Designing a minibinder against an Alicyclobacillus thioredoxin family protein

The surface this binder covers is a mostly helical patch on a thioredoxin family protein from Alicyclobacillus. Leucine, methionine, isoleucine and valine give the patch a hydrophobic character, with charged and polar side chains alongside them.

Target sequence: MFKEISDTEVLEVAAQEKNVIVFFYTPLCGTCKLARRMLEIVAATLPGLVIYTCDANFARPLLEAFEVQSVPALAYLRDGELTSLQFAFHGVDDLYARIKQFFSASERAE

Starting binder, 81 residues: MSRREAEARIQRKLDLFAELAMSMIEERGIAGDEQAVAELVESLHQQFVRVVRGAGIPLTDADVDGYRRQLRELVRVRRAQ

All structures and outcomes here are computed rather than measured, so every verdict on binding is a prediction from a modelled interface.

At the start, the binder's first helix lies along target Leu34, Arg37 and Ile41, while its second meets target Val92, Asp93 and Tyr96. Each step tests a pair of substitutions against the baseline, the best design so far, and the outcome belongs to the pair. Substitutions are always in the binder.

1. Are p.Gly54Glu and p.Ala55Trp likely to make the binder stickier toward the target? No, likely far less sticky. In the baseline, the backbones of binder Gly54 and Ala55 hydrogen-bond to target Tyr96, and the glycine also bonds to target Lys100. The variant has no reliable placement, perhaps because larger side chains prevent that close approach.

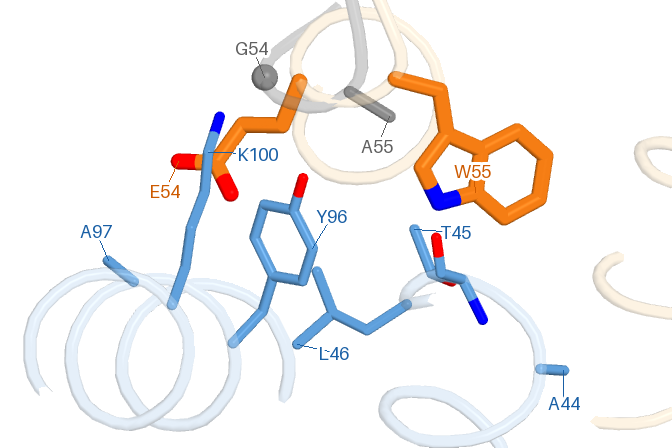
The substitutions p.Gly54Glu and p.Ala55Trp, overlaid on the baseline pose near target Tyr96 and Lys100, with old side chains gray, new ones orange and target residues blue. Only one of the repeated predictions is pictured each time, with dashes for its possible hydrogen bonds; only those that persist from model to model count as bonds in the text.

2. After p.Gln47Leu and p.Gly54Met, is the binder predicted to attach better? No, much less well. Binder Gln47 rests against target Gly91 and Asp93 and hydrogen-bonds to the backbone of target Val92. Leucine's side chain cannot make that bond, and methionine adds bulk where glycine had none. No convincing complex emerges.

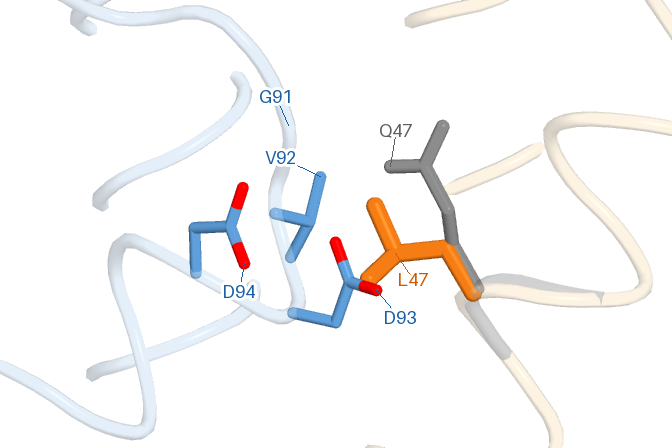
An overlay of p.Gln47Leu near target Gly91, Val92 and Asp93.

3. In which direction do p.Leu16Tyr and p.Met24Asn shift predicted affinity? Sharply downward. Binder Leu16 and Met24 make hydrophobic contacts with target Ile41 and Leu34, respectively. Both replacements are more polar, and tyrosine may be too large for its site, although the variant's position is too uncertain to tell.

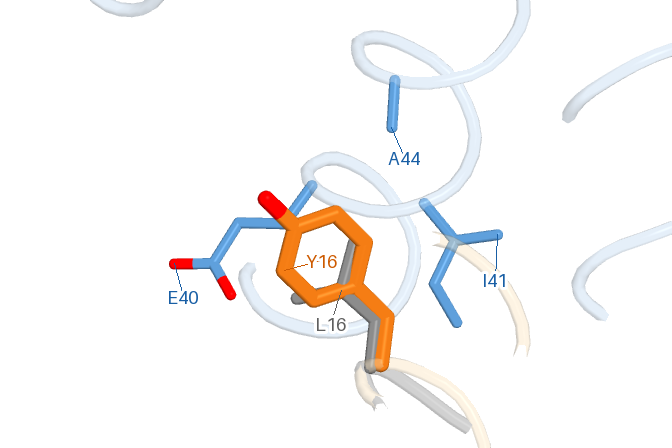
An overlay of p.Leu16Tyr near target Glu40, Ile41 and Ala44.

4. Does the variant with p.Lys13Thr and p.Glu19Lys show enhanced modelled affinity over the baseline? No, greatly diminished. Binder Lys13 lies against target Thr45, whereas the shorter threonine only grazes target Ile41 and Thr45. Binder Glu19 forms a salt bridge with target Arg37, but lysine hardly reaches that arginine and may be repelled by it.

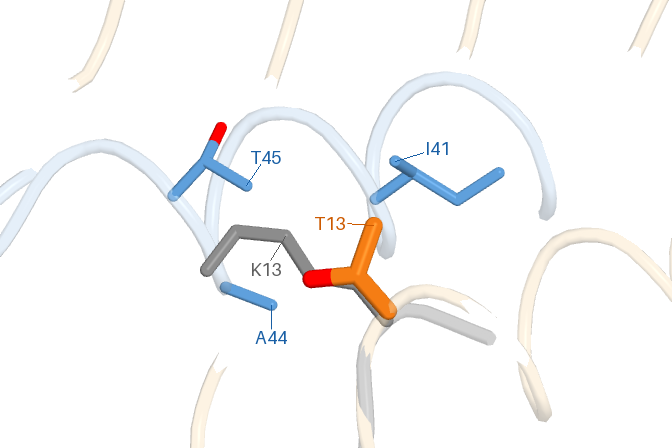
A view of p.Lys13Thr with target Ile41, Ala44 and Thr45.

5. Are p.Glu27Lys and p.Arg72Gln likely to make the binder stickier? No, likely less sticky. Binder Glu27 sits against target Gly30 and Leu34, but the variant docks differently, with its Lys27 hydrogen-bonded to target Thr8. Binder position 72, on the third helix, makes no lasting contact in either design, so the charge reversal is the likelier cause, though it is not tested alone.

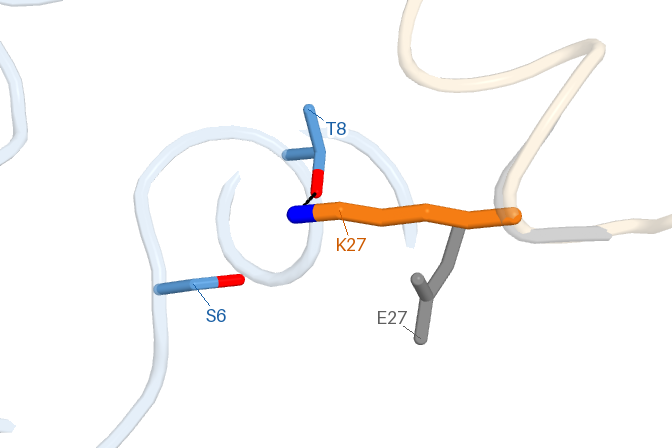
A view of p.Glu27Lys near target Ser6 and Thr8, with the old binder laid onto the new pose.

6. With p.Leu16Ile and p.Phe17Leu, is the binder expected to attach better? No, far less well. Binder Leu16 and Phe17 both press on target Ile41, and the ring also reaches target Val92. The replacements are still hydrophobic, yet no dependable binding mode appears, suggesting that shape matters here as well as greasiness.

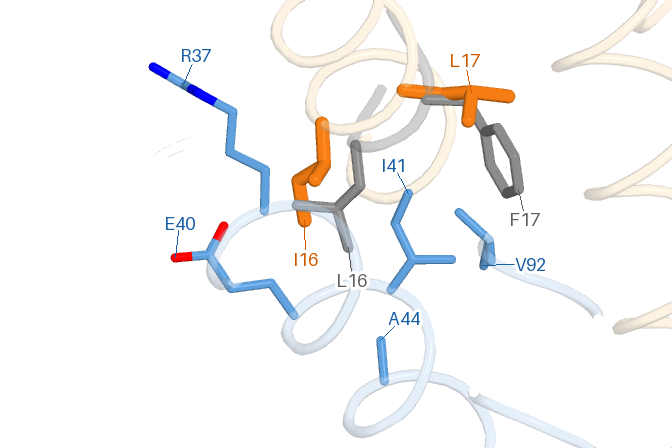
A view of p.Leu16Ile and p.Phe17Leu with target Ile41 and Val92.

7. Which way do p.Glu19Phe and p.Gln47Phe move predicted affinity? Steeply down, and the binder's placement becomes uncertain. Phenylalanine can reproduce neither the salt bridge from binder Glu19 to target Arg37 nor the hydrogen bond from binder Gln47 to target Val92. The rings may also fit poorly in these polar surroundings.

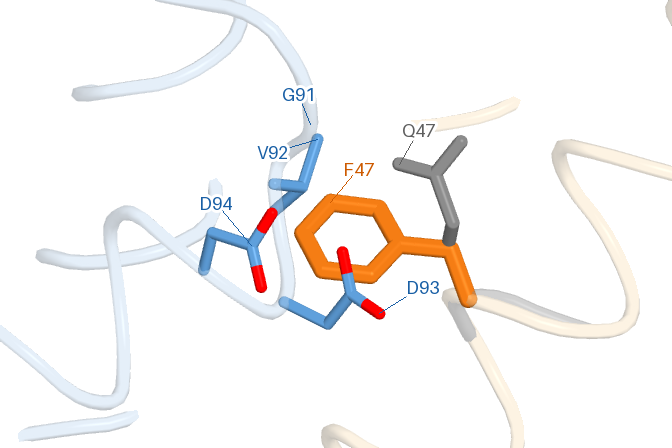
An overlay of p.Gln47Phe near target Gly91, Val92 and Asp93.

8. Do p.Phe17Tyr and p.Glu27Phe enhance computed affinity? No, it is greatly diminished. Tyrosine adds a hydroxyl to the ring that meets the nonpolar target Ile41 and Val92, while phenylalanine replaces a flexible acid beside target Gly30 and Leu34. Either could be disruptive, and there is no trustworthy complex to tell them apart.

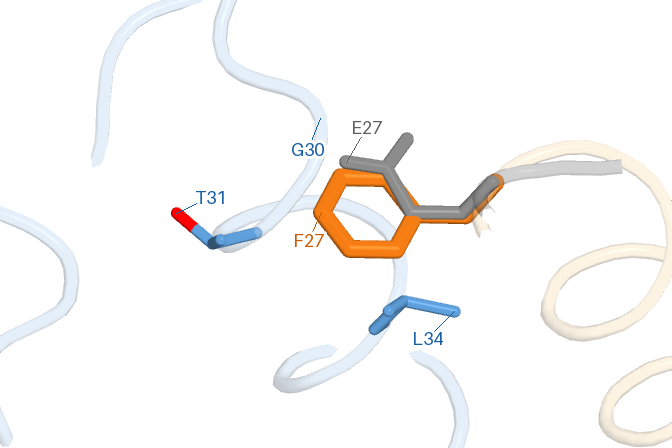
A view of p.Glu27Phe with target Gly30, Thr31 and Leu34.

9. Is a stickier binder likely from p.Leu20Phe and p.Val51Trp? No, likely a much less sticky one. Binder Leu20 nestles against target Met38 and Ile41, and binder Val51 sits among target Thr45, Val92, Asp93 and Tyr96. The variant finds no clear seat, plausibly because the aromatic rings overfill these spaces.

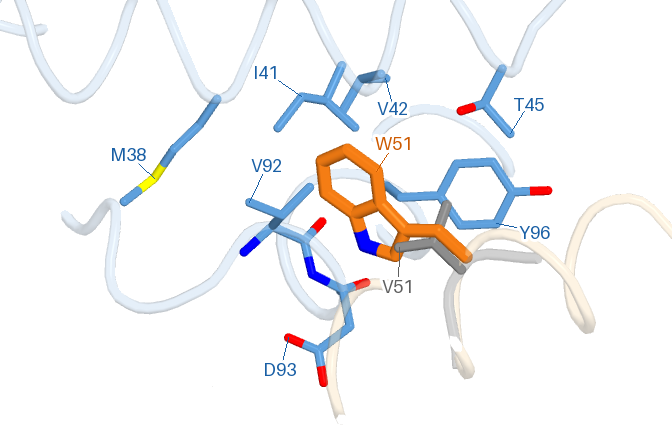
An overlay of p.Val51Trp near target Thr45, Val92, Asp93 and Tyr96.

10. After p.Glu19Asp and p.Met24Glu, is the binder predicted to attach better? Yes, far better, and both substitutions enter the baseline. The contacts do not explain the gain. Binder Asp19 only brushes target Arg37, giving up the salt bridge, and binder Glu24 touches target Leu34 more lightly than methionine does. One possibility is that extra negative charge suits a target helix carrying Lys33 and Arg37.

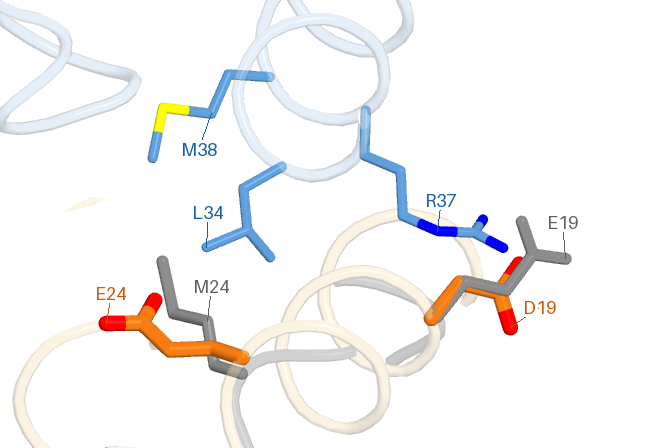
A view of p.Glu19Asp and p.Met24Glu with target Leu34, Arg37 and Met38.

11. In which direction do p.Phe17Tyr and p.Glu24Val shift predicted affinity? Far downward. Binder Tyr17 keeps the contacts with target Ile41 and Val92, and binder Val24 meets target Leu34 more fully than glutamate does, so contacts alone give no explanation. Burying a hydroxyl or removing a negative charge may be the cost.

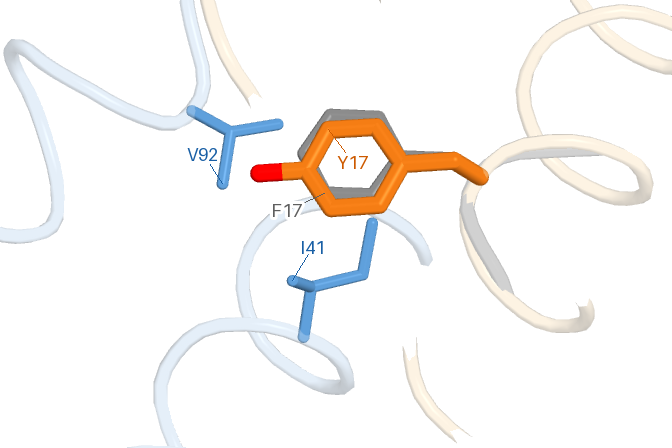
A view of p.Phe17Tyr with target Ile41 and Val92.

12. Does the variant with p.Glu24Ile and p.Glu27Lys show enhanced modelled affinity? No, much diminished, with no well-defined docking. The binder loses glutamates that lie by target Gly30 and Leu34 and gains a positive charge. That may be unfavorable so near target Lys33 and Arg37.

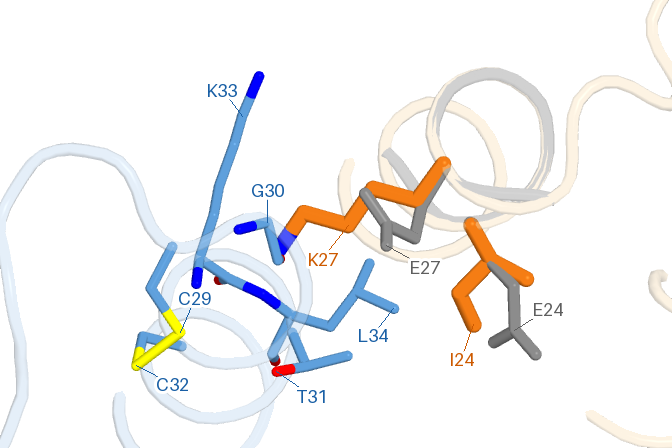
An overlay of p.Glu24Ile and p.Glu27Lys near target Gly30, Lys33 and Leu34.

13. Are p.Phe17Val and p.Gly54Arg likely to make the binder stickier? No, likely far less sticky, and it cannot be placed reliably. Valine probably falls short of spanning target Ile41 and Val92 as phenylalanine does. Arginine may crowd the backbone's approach to target Tyr96 and Lys100.

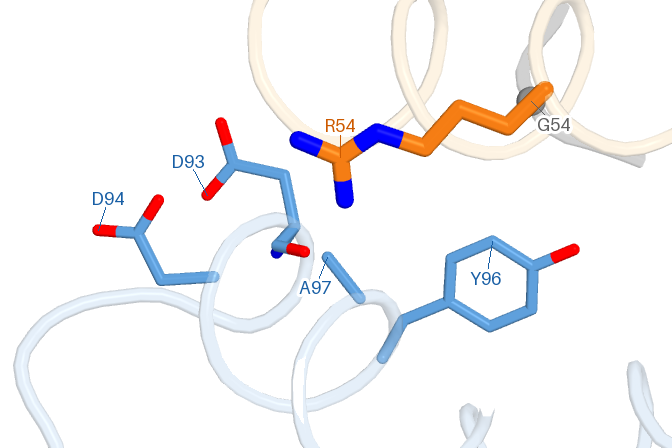
An overlay of p.Gly54Arg near target Asp93, Tyr96 and Ala97.

14. With p.Asp19His and p.Leu20Glu, is attachment expected to improve? No, it is expected to be far weaker, and no credible complex forms. Histidine removes a negative charge beside target Arg37. Glutamate puts one where binder Leu20 covers target Met38 and Ile41, probably a costly place to shield an acid from water.

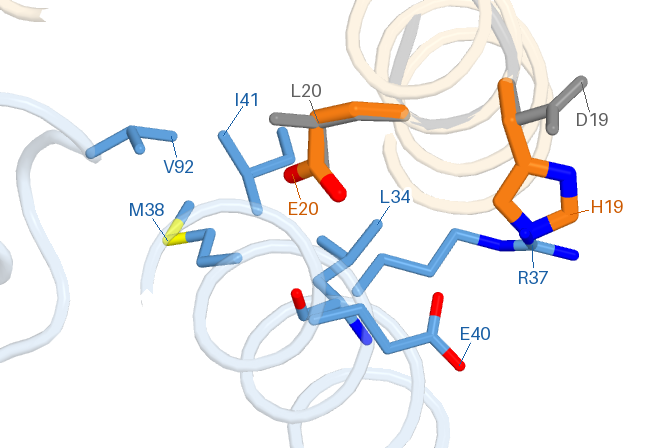
An overlay of p.Asp19His and p.Leu20Glu near target Arg37, Met38 and Ile41.

15. Which way do p.Gln47Asn and p.Val51Ser move predicted affinity? Sharply down, leaving the binding mode unresolved. Asparagine keeps the amide but is a carbon shorter, so it may miss the backbone of target Val92. Serine offers little of the nonpolar surface that valine sets against target Thr45 and Val92.

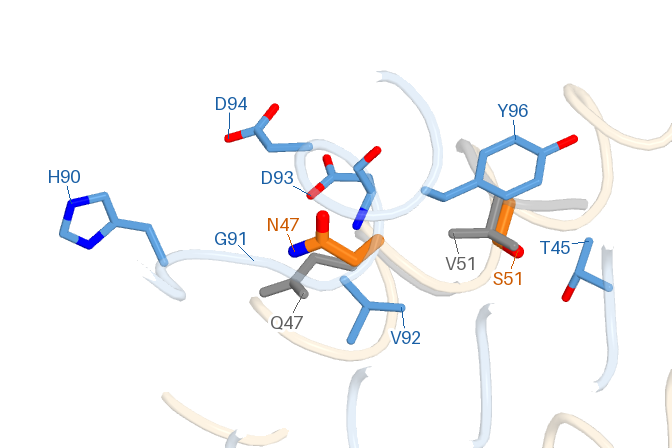
An overlay of p.Gln47Asn and p.Val51Ser near target Thr45, Val92 and Asp93.

16. Do p.Asp19Trp and p.Ala55Glu enhance computed affinity? No, it falls a long way. Tryptophan replaces a small acid at the edge of target Arg37, and glutamate adds size and charge where the backbone of binder Ala55 bonds to target Tyr96. Crowding is plausible, but the new contacts cannot be read with confidence.

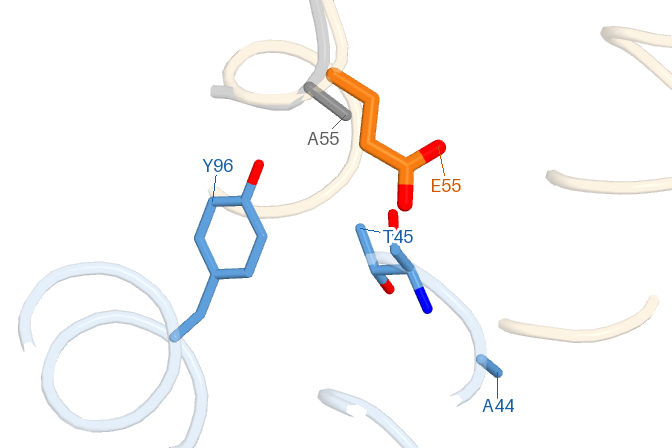
An overlay of p.Ala55Glu near target Ala44, Thr45 and Tyr96.

17. Are p.Arg9Leu and p.Lys13Leu likely to make the binder stickier? Yes, likely stickier, and both join the baseline. Binder Arg9 has no persistent contact, whereas its replacement grazes target Ala44. Binder Leu13 rests on target Thr45 as lysine does, and binder Glu24 now settles against target Leu34. Leucines may suit this uncharged end of the patch, and losing positive charge may also help.

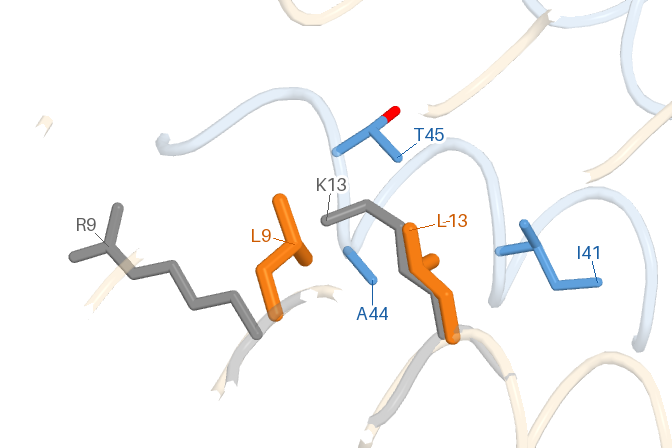
A view of p.Arg9Leu and p.Lys13Leu with target Ile41, Ala44 and Thr45.

18. After p.Ala62Glu and p.Arg69Ser, is the binder predicted to attach better? No, about as before, so the baseline stays. Both positions lie on the binder's third helix, without sustained target contact before or after. Making the binder more negative away from the interface appears to do little.

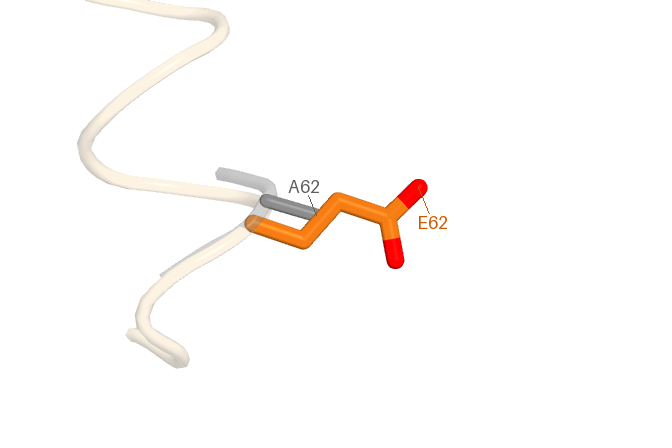
A view of p.Ala62Glu, with no target residue close enough to draw.

19. In which direction do p.Leu16Val and p.Leu20Val shift predicted affinity? Strongly downward. Binder Leu16 and Leu20 flank target Ile41, with the latter also meeting target Arg37 and Met38. The variant has no dependable position, perhaps because valine has less reach than leucine and is less suited to a helix.

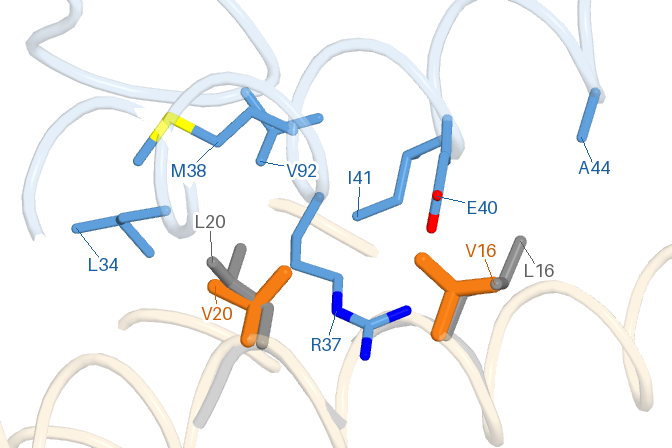
A view of p.Leu16Val and p.Leu20Val with target Arg37, Met38 and Ile41.

The best design overall comes from step 17 and carries p.Arg9Leu, p.Lys13Leu, p.Glu19Asp and p.Met24Glu. It is predicted to bind far better than the start, through a confidently modelled interface.

Final sequence: MSRREAEALIQRLLDLFADLAMSEIEERGIAGDEQAVAELVESLHQQFVRVVRGAGIPLTDADVDGYRRQLRELVRVRRAQ

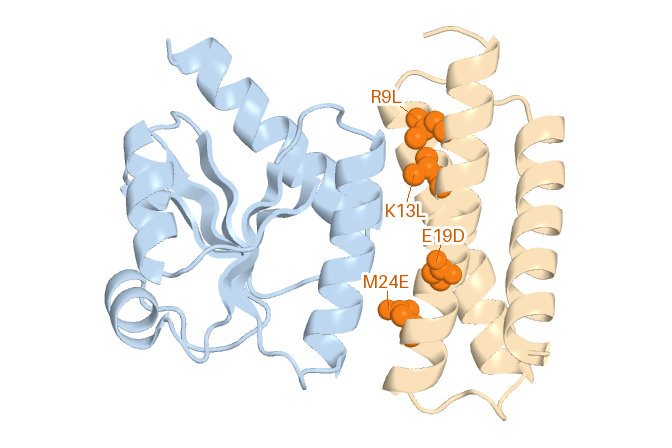
The whole final complex, with the target pale blue, the binder pale orange and side chains that differ from the start as orange spheres.

What does this target want from a binder? The predictions favor a closely fitted hydrophobic center, with binder Leu16, Phe17, Leu20 and Val51 covering target Met38, Ile41, Thr45 and Val92. On the second helix they favor glutamine at binder position 47 to reach the backbone of target Val92, and small residues at 54 and 55 beside target Tyr96. The final model also pairs binder Ser23 with target Arg37, binder Glu26 with target Lys33, and binder Arg50 with target Asp93, though no step tests these positions.

Along the binder's first helix, the predictions favor acids at 19, 24 and 27, near target Leu34 and Arg37, and leucines at 9 and 13, near target Ala44 and Thr45. Because substitutions come in pairs, each single-position preference is an inference. Within that limit, the predictions argue against resizing or adding polarity to the hydrophobic center, placing lysine at binder position 19 or 27, replacing binder Gln47, and adding bulk at binder positions 54 and 55.